# Nanobody design against a DUF2007 protein

The target was a bacterial DUF2007 domain-containing protein: MKKNRTVKVYTAKDQFEANLIKGLLESEGIPCNLVTQVPHSVYPFTVDGLAEVQIMVREEDADRAREIIESKEGEKNNQL

The starting nanobody, numbered sequentially along its chain, was: QVQLQESGGGLVQAGGSLRLSCAASGTPGPILFSGWYRQAPGKERELVAGISPRGNPIYADSVKGRFTISRDNAKNTVYLQMNSLKPEDTAVYYCAVLQPDPRRPGGLEGYWGQGTQVTVSS

In silico complex, binder last:
Amino acid sequence: MKKNRTVKVYTAKDQFEANLIKGLLESEGIPCNLVTQVPHSVYPFTVDGLAEVQIMVREEDADRAREIIESKEGEKNNQL
Amino acid sequence: QVQLQESGGGLVQAGGSLRLSCAASGTPGPILFSGWYRQAPGKERELVAGISPRGNPIYADSVKGRFTISRDNAKNTVYLQMNSLKPEDTAVYYCAVLQPDPRRPGGLEGYWGQGTQVTVSS
């Protein structure tokens, strides 16, 4: 049996933001992987020095992850 | 403008305790996730503990049972109680929060503190 597909639910601007989004999703019980996107033609390694990071989750978790990221569930609980 | 004020770091003997605090101000909307991260020299920044309004607290395996994250919503403050400290816990500790980005629909924005040094002597 093939492993489940993973899909992208967000692109973070850098590894620091990605680690925060990973923390959010994992606190909600959603395992995720970070995949760094480094354009091969980047020269001189940009002023930022940081590459975008794809947030990947299992397909079965994708809808819930997107709802959390889009703050739909957060809007219900924003007064905690 | 979001600002994070960290406090509570310092030098402590192994087996001791410290309590870190992170007060958030200027937050225009809900905080989706608050966390403590640490970075030792020559190592990557790693999650130590995190908490969200809806989720359970999460911890790195290396600190489970010794560290406790908590929130005080009235003060908009997150705490990290660190007990049974070990020399391996020596690092700069960063507070971080994650919020919706009002400038980018469907986007998120992370904010980080300046870091507080924790040093555990043997």

Every structure here was computed, and all binding outcomes were inferred from those models without any measurement.

## CDR1, CDR2 and the helical face

Round 1 introduced R54K+G106V+G110R, and predicted binding was much weaker than for the starting design. Binder Arg54 had formed salt bridges with target Glu28 and Glu73, whereas lysine, lacking the broad guanidinium group, only grazed Glu28. Binder Arg110 paired with target Asp14, but its neighbor Glu109 lost a salt bridge to target Lys13.

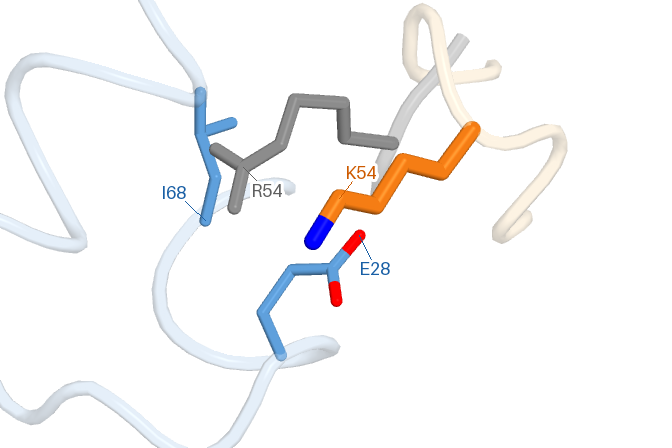
R54K near target Glu28 and Ile68, with the old binder laid onto the new pose, the old side chain gray, the new one orange and target residues blue. These views use one predicted model apiece and draw its polar contacts as dashes; the description keeps to bonds found in a majority of the models.

Round 2 tried F33L+G55Q, a pair predicted to be highly damaging. The smaller leucine at binder position 33 kept target Gly23 and Leu24 but exchanged Ser27 for Leu20, while binder Gln55 found no lasting partner. Losing the flat ring or the flexible glycine could each have mattered.

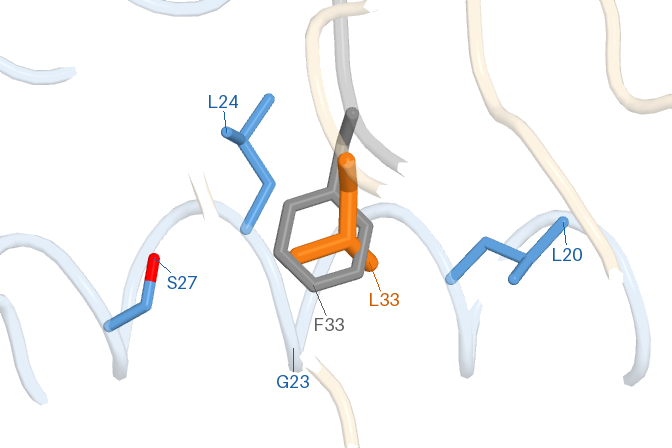
F33L beside target Leu20, Gly23, Leu24 and Ser27.

With F33Y+G107Y in round 3, predicted binding became stronger, and both mutations were carried forward. Binder Tyr33 lay against the same helical residues as leucine had, but with an aromatic ring. In CDR3, Tyr107 packed against target Tyr10, which glycine had only brushed, taking over that contact from binder Leu108.

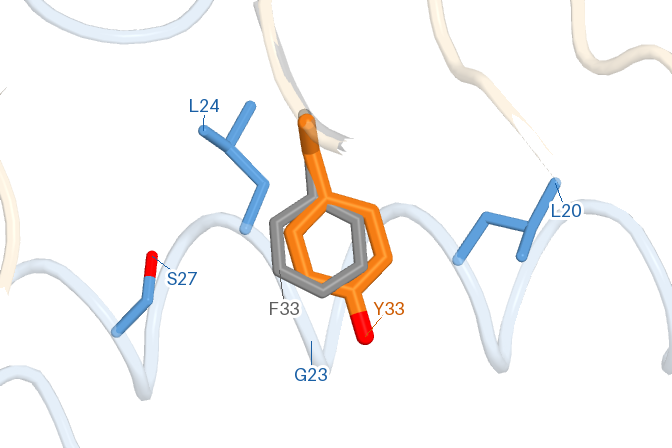
F33Y beside target Leu20, Gly23, Leu24 and Ser27.

Round 4 added P28L+P30E+P53R, which was predicted to be advantageous and became the best design so far. The contacts did little to explain it. Binder positions 28 and 30 still had no steady partner, Arg53 only skimmed target Glu73, and binder Arg54 came near the like-charged target Arg64. Replacing the prolines may have relaxed the loops.

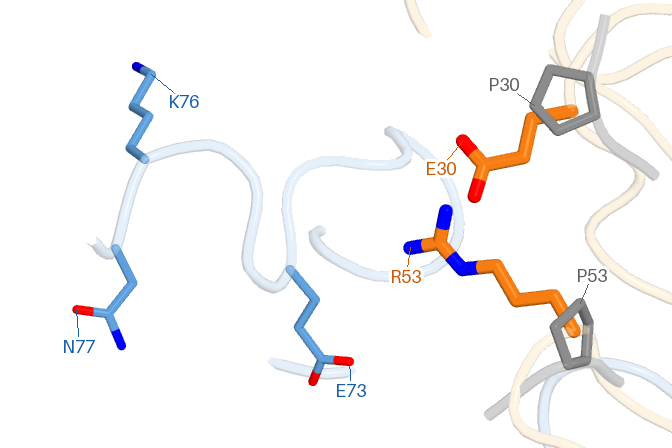
P53R and P30E, with target Glu73, Lys76 and Asn77.

## Around target Tyr10, Glu17 and Ser27

N56S+P100L+Y107E, in round 5, gave much weaker predicted binding. Binder Ser56 stayed peripheral and Leu100 gained packing against target Ser71. However, Glu107 could not replace the ring against target Tyr10, and binder Leu108 lost its backbone hydrogen bond to that strand residue, plausibly loosening CDR3.

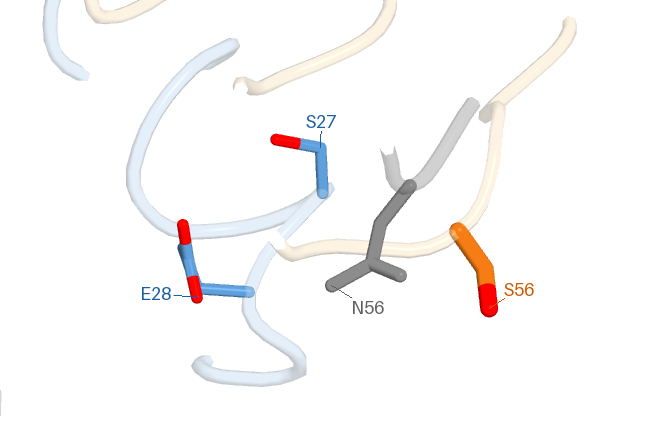
N56S near target Ser27 and Glu28.

In round 6, E109N+G110K+Y111F was predicted to be severely damaging. Neutral Asn109 gave up the binder's salt bridge to target Lys13, and binder Tyr107 came away from target Tyr10. Binder Lys110 packed against target Glu17 without forming a salt bridge, and Phe111 made no steady contact.

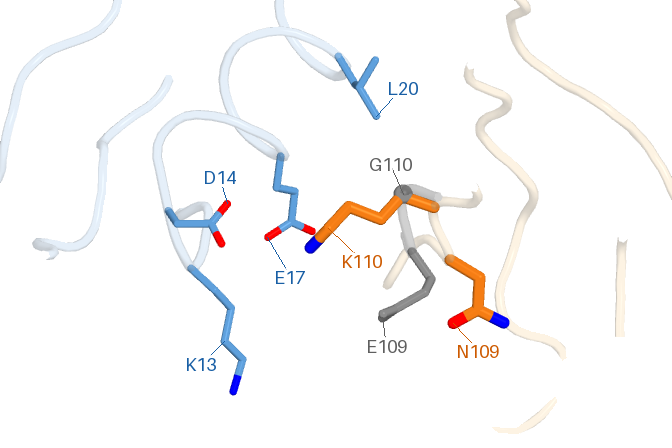
G110K and E109N, with target Lys13, Asp14, Glu17 and Leu20.

Round 7 tested Y33F+G110S, which was predicted to be tolerated but did not displace the best design so far. Phenylalanine covered the same target residues as tyrosine, suggesting that the ring mattered more than the hydroxyl. The small binder Ser110 hydrogen-bonded to target Glu17, and binder Leu108 replaced Tyr107 against target Tyr10.

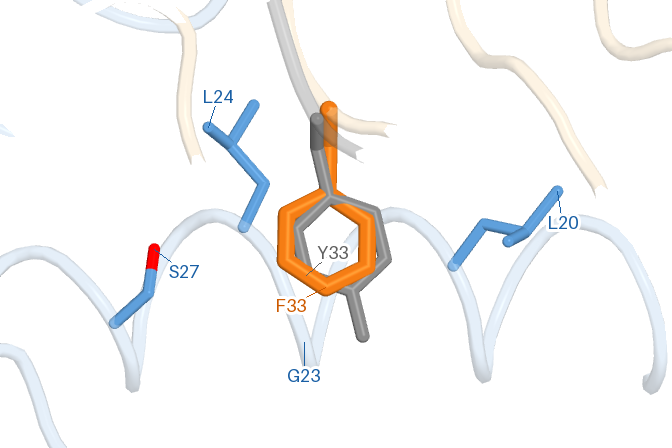
Y33F beside target Leu20, Gly23, Leu24 and Ser27.

Predicted binding was weaker with Y33W+N56S+E109D in round 8. Binder Trp33 extended to target Ser27, but binder Ile58 lost target Gly23 and Glu26, as though the larger ring had crowded CDR2. Binder Asp109 kept the negative charge yet missed target Lys13, probably because it was too short.

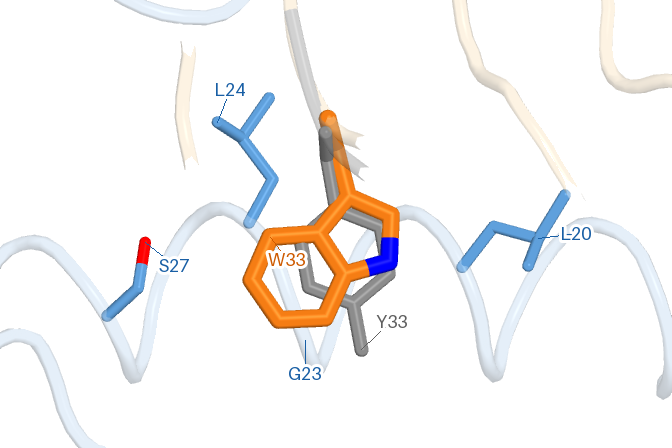
Y33W beside target Leu20, Gly23, Leu24 and Ser27.

## Target Glu28 and the patch around Ile69

Round 9 brought S52E+P100N+E109K and a steep fall in predicted binding. No reliable pose emerged, so only the old contacts offered clues. Binder Ser52 had hydrogen-bonded to target Glu28, and binder Glu109 had paired with target Lys13. In that arrangement, both replacements would have faced like charges.

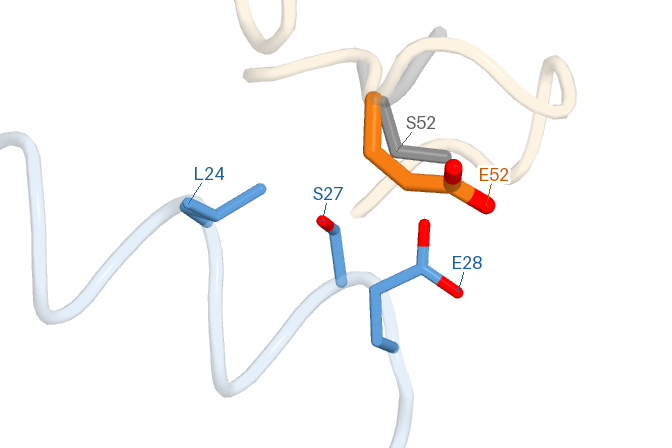
S52E laid onto the earlier design's pose, with target Leu24, Ser27 and Glu28.

For Y33G+A96V+L108K in round 10, predicted binding was far weaker. Binder Lys108 traded packing against target Ile69 for a salt bridge to Glu70, and Val96 kept alanine's contact with target Leu20. Without the ring at binder position 33, much of the cover over the helix disappeared. The nanobody shifted, and its Leu32 left target Leu24.

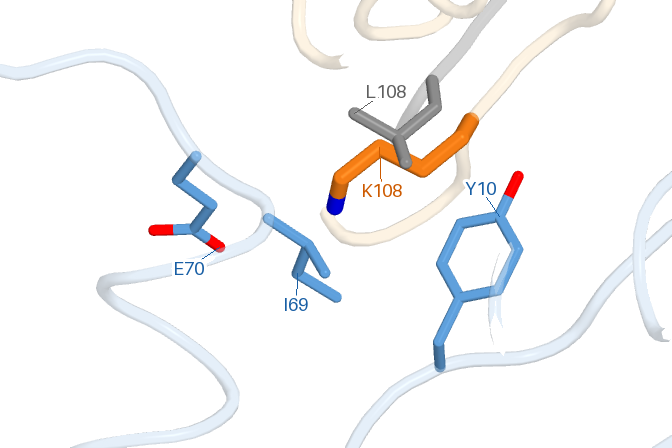
L108K near target Tyr10, Ile69 and Glu70, with the old binder laid onto the new pose.

S52W+G110D, the round 11 pair, was predicted to be very damaging, and the model could not place the nanobody with confidence. Tryptophan probably overfilled serine's spot beside target Glu28, while binder Asp110 would have brought a negative charge close to target Glu17.

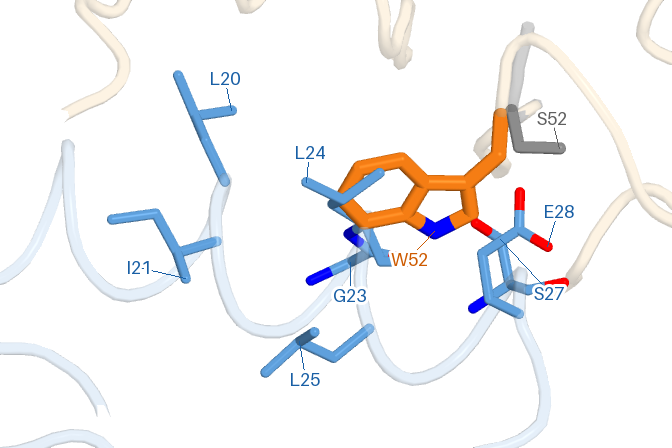
S52W laid onto the earlier design's pose, with target residues including Leu24, Ser27 and Glu28.

Round 12 combined N56T+G106Y+G110V and left predicted binding much weaker. Each new binder residue gained contact: Thr56 a backbone hydrogen bond with target Ser27, Tyr106 packing against target Glu70, and Val110 packing against target Glu17 and Leu20. Elsewhere, binder Ile58 and Tyr107 lost some packing. The contacts did not readily explain so large a drop, although replacing the glycines may have strained CDR3.

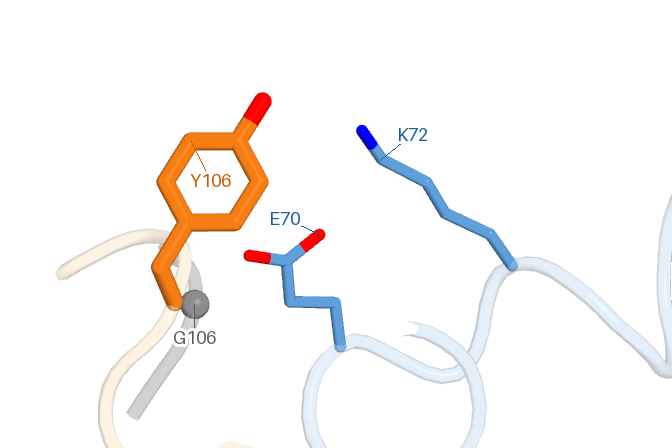
G106Y near target Glu70 and Lys72.

In round 13, A96G+L108R was predicted to be strongly damaging. Binder Arg108 kept the backbone bond to target Tyr10, packed more widely, and hydrogen-bonded to the backbone of target Ile69 and Glu70. Binder Gly96, lacking a methyl group, almost lost touch with target Leu20. That gap, or the cost of placing a charge against target Ile21 and Ile69, may have outweighed the gains.

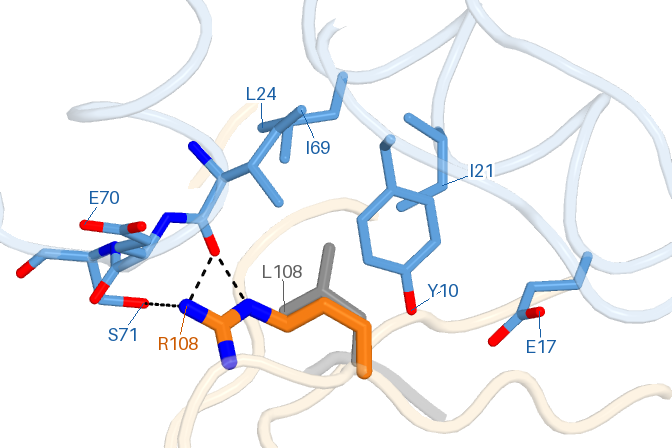
L108R among target residues including Tyr10, Ile21, Ile69 and Glu70.

## The hydrophobic center and its rim

Round 14 made S52G+L98G+E109D, for which predicted binding was far weaker. No dependable pose was found. Binder Leu98 had nestled against target Leu20, Ile21 and Leu24, so glycine likely left a central cavity. The mutations also removed the binder hydroxyl that had bonded to target Glu28 and shortened the acid facing target Lys13.

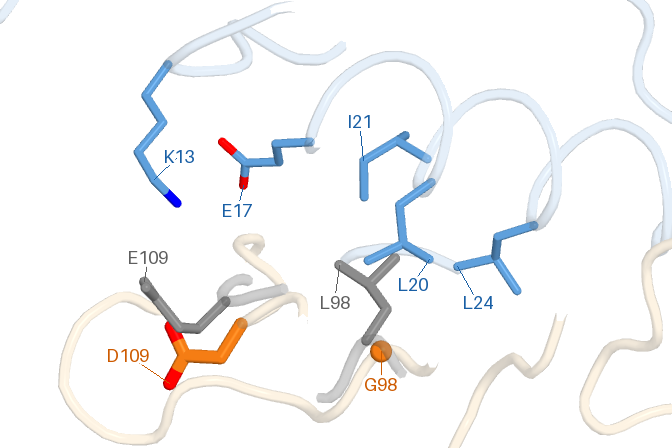
L98G and E109D, with target Lys13, Glu17, Leu20, Ile21 and Leu24.

With S52N+G110R in round 15, predicted binding weakened greatly. Binder Asn52 failed to keep serine's bond to target Glu28, while Arg110 again paired with target Asp14. The pose moved, bringing binder Tyr33 toward target Ile68 and Ile69 and breaking the bond from framework Tyr37 to the backbone of target Asn19.

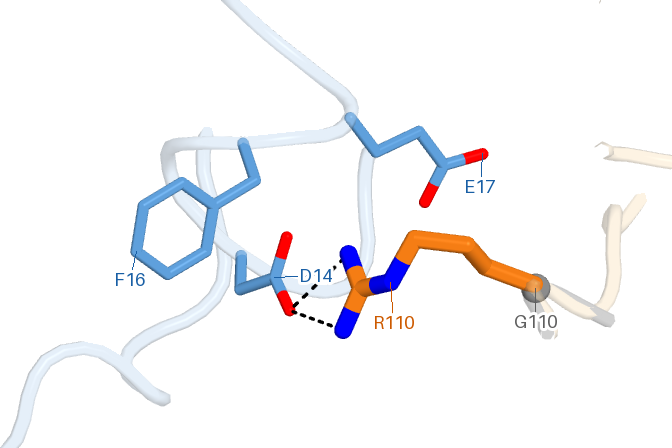
G110R near target Asp14, Phe16 and Glu17, with the old binder laid onto the new pose.

Round 16 tested N56T+I58N+Y107W, which was predicted to be highly damaging. Binder Trp107 still met target Tyr10, and Thr56 rested against target Ser27. Binder Ile58, however, had spanned target Gly23, Glu26 and Ser27, whereas the polar asparagine only brushed Gly23. That loss may explain why the pose shifted.

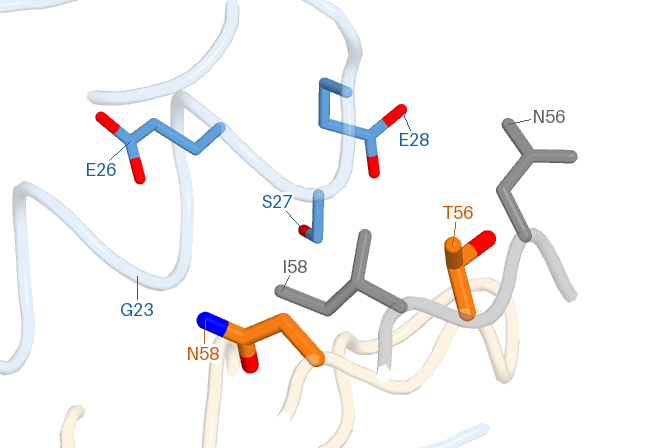
I58N and N56T, with target Gly23, Glu26, Ser27 and Glu28.

## What this target wants

The best design overall came from round 4 and carried P28L+P30E+F33Y+P53R+G107Y. Its interface was modelled with confidence, and its predicted binding was much stronger than that of the starting design.

Its sequence was: QVQLQESGGGLVQAGGSLRLSCAASGTLGEILYSGWYRQAPGKERELVAGISRRGNPIYADSVKGRFTISRDNAKNTVYLQMNSLKPEDTAVYYCAVLQPDPRRPGYLEGYWGQGTQVTVSS

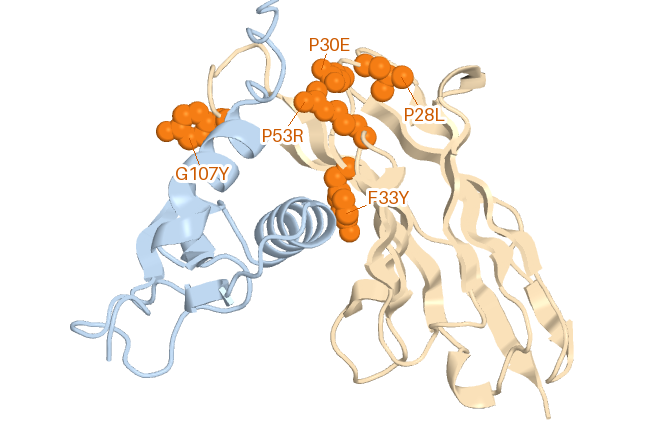
The final complex, with the target pale blue, the binder pale orange and the side chains that differ from the start as orange spheres.

The predictions favored hydrophobic cover over the target helix around Leu20, Gly23 and Leu24. The binder supplied it with tyrosine or phenylalanine at position 33, along with Leu32, Ile58, Ala96 and Leu98. Framework Tyr37, Arg45 and Trp112, which were never varied, extended the interface to target Asn19 and Phe16.

At the rim, the models favored a small serine at binder position 52 for target Glu28, arginine at 54 for target Glu28 and Glu73, and a full-length glutamate at 109 for target Lys13. In CDR3 they favored Tyr107 against target Tyr10, with Leu108 bonding to that residue through its backbone and packing against target Ile69.

Most mutations came in groups, so these preferences remained inferences. The predictions argued against stripping side chains from the hydrophobic center, replacing binder Ser52, putting a positive charge at 108, or using anything bulkier than serine at 110. New contacts at the edge did not reliably strengthen predicted binding.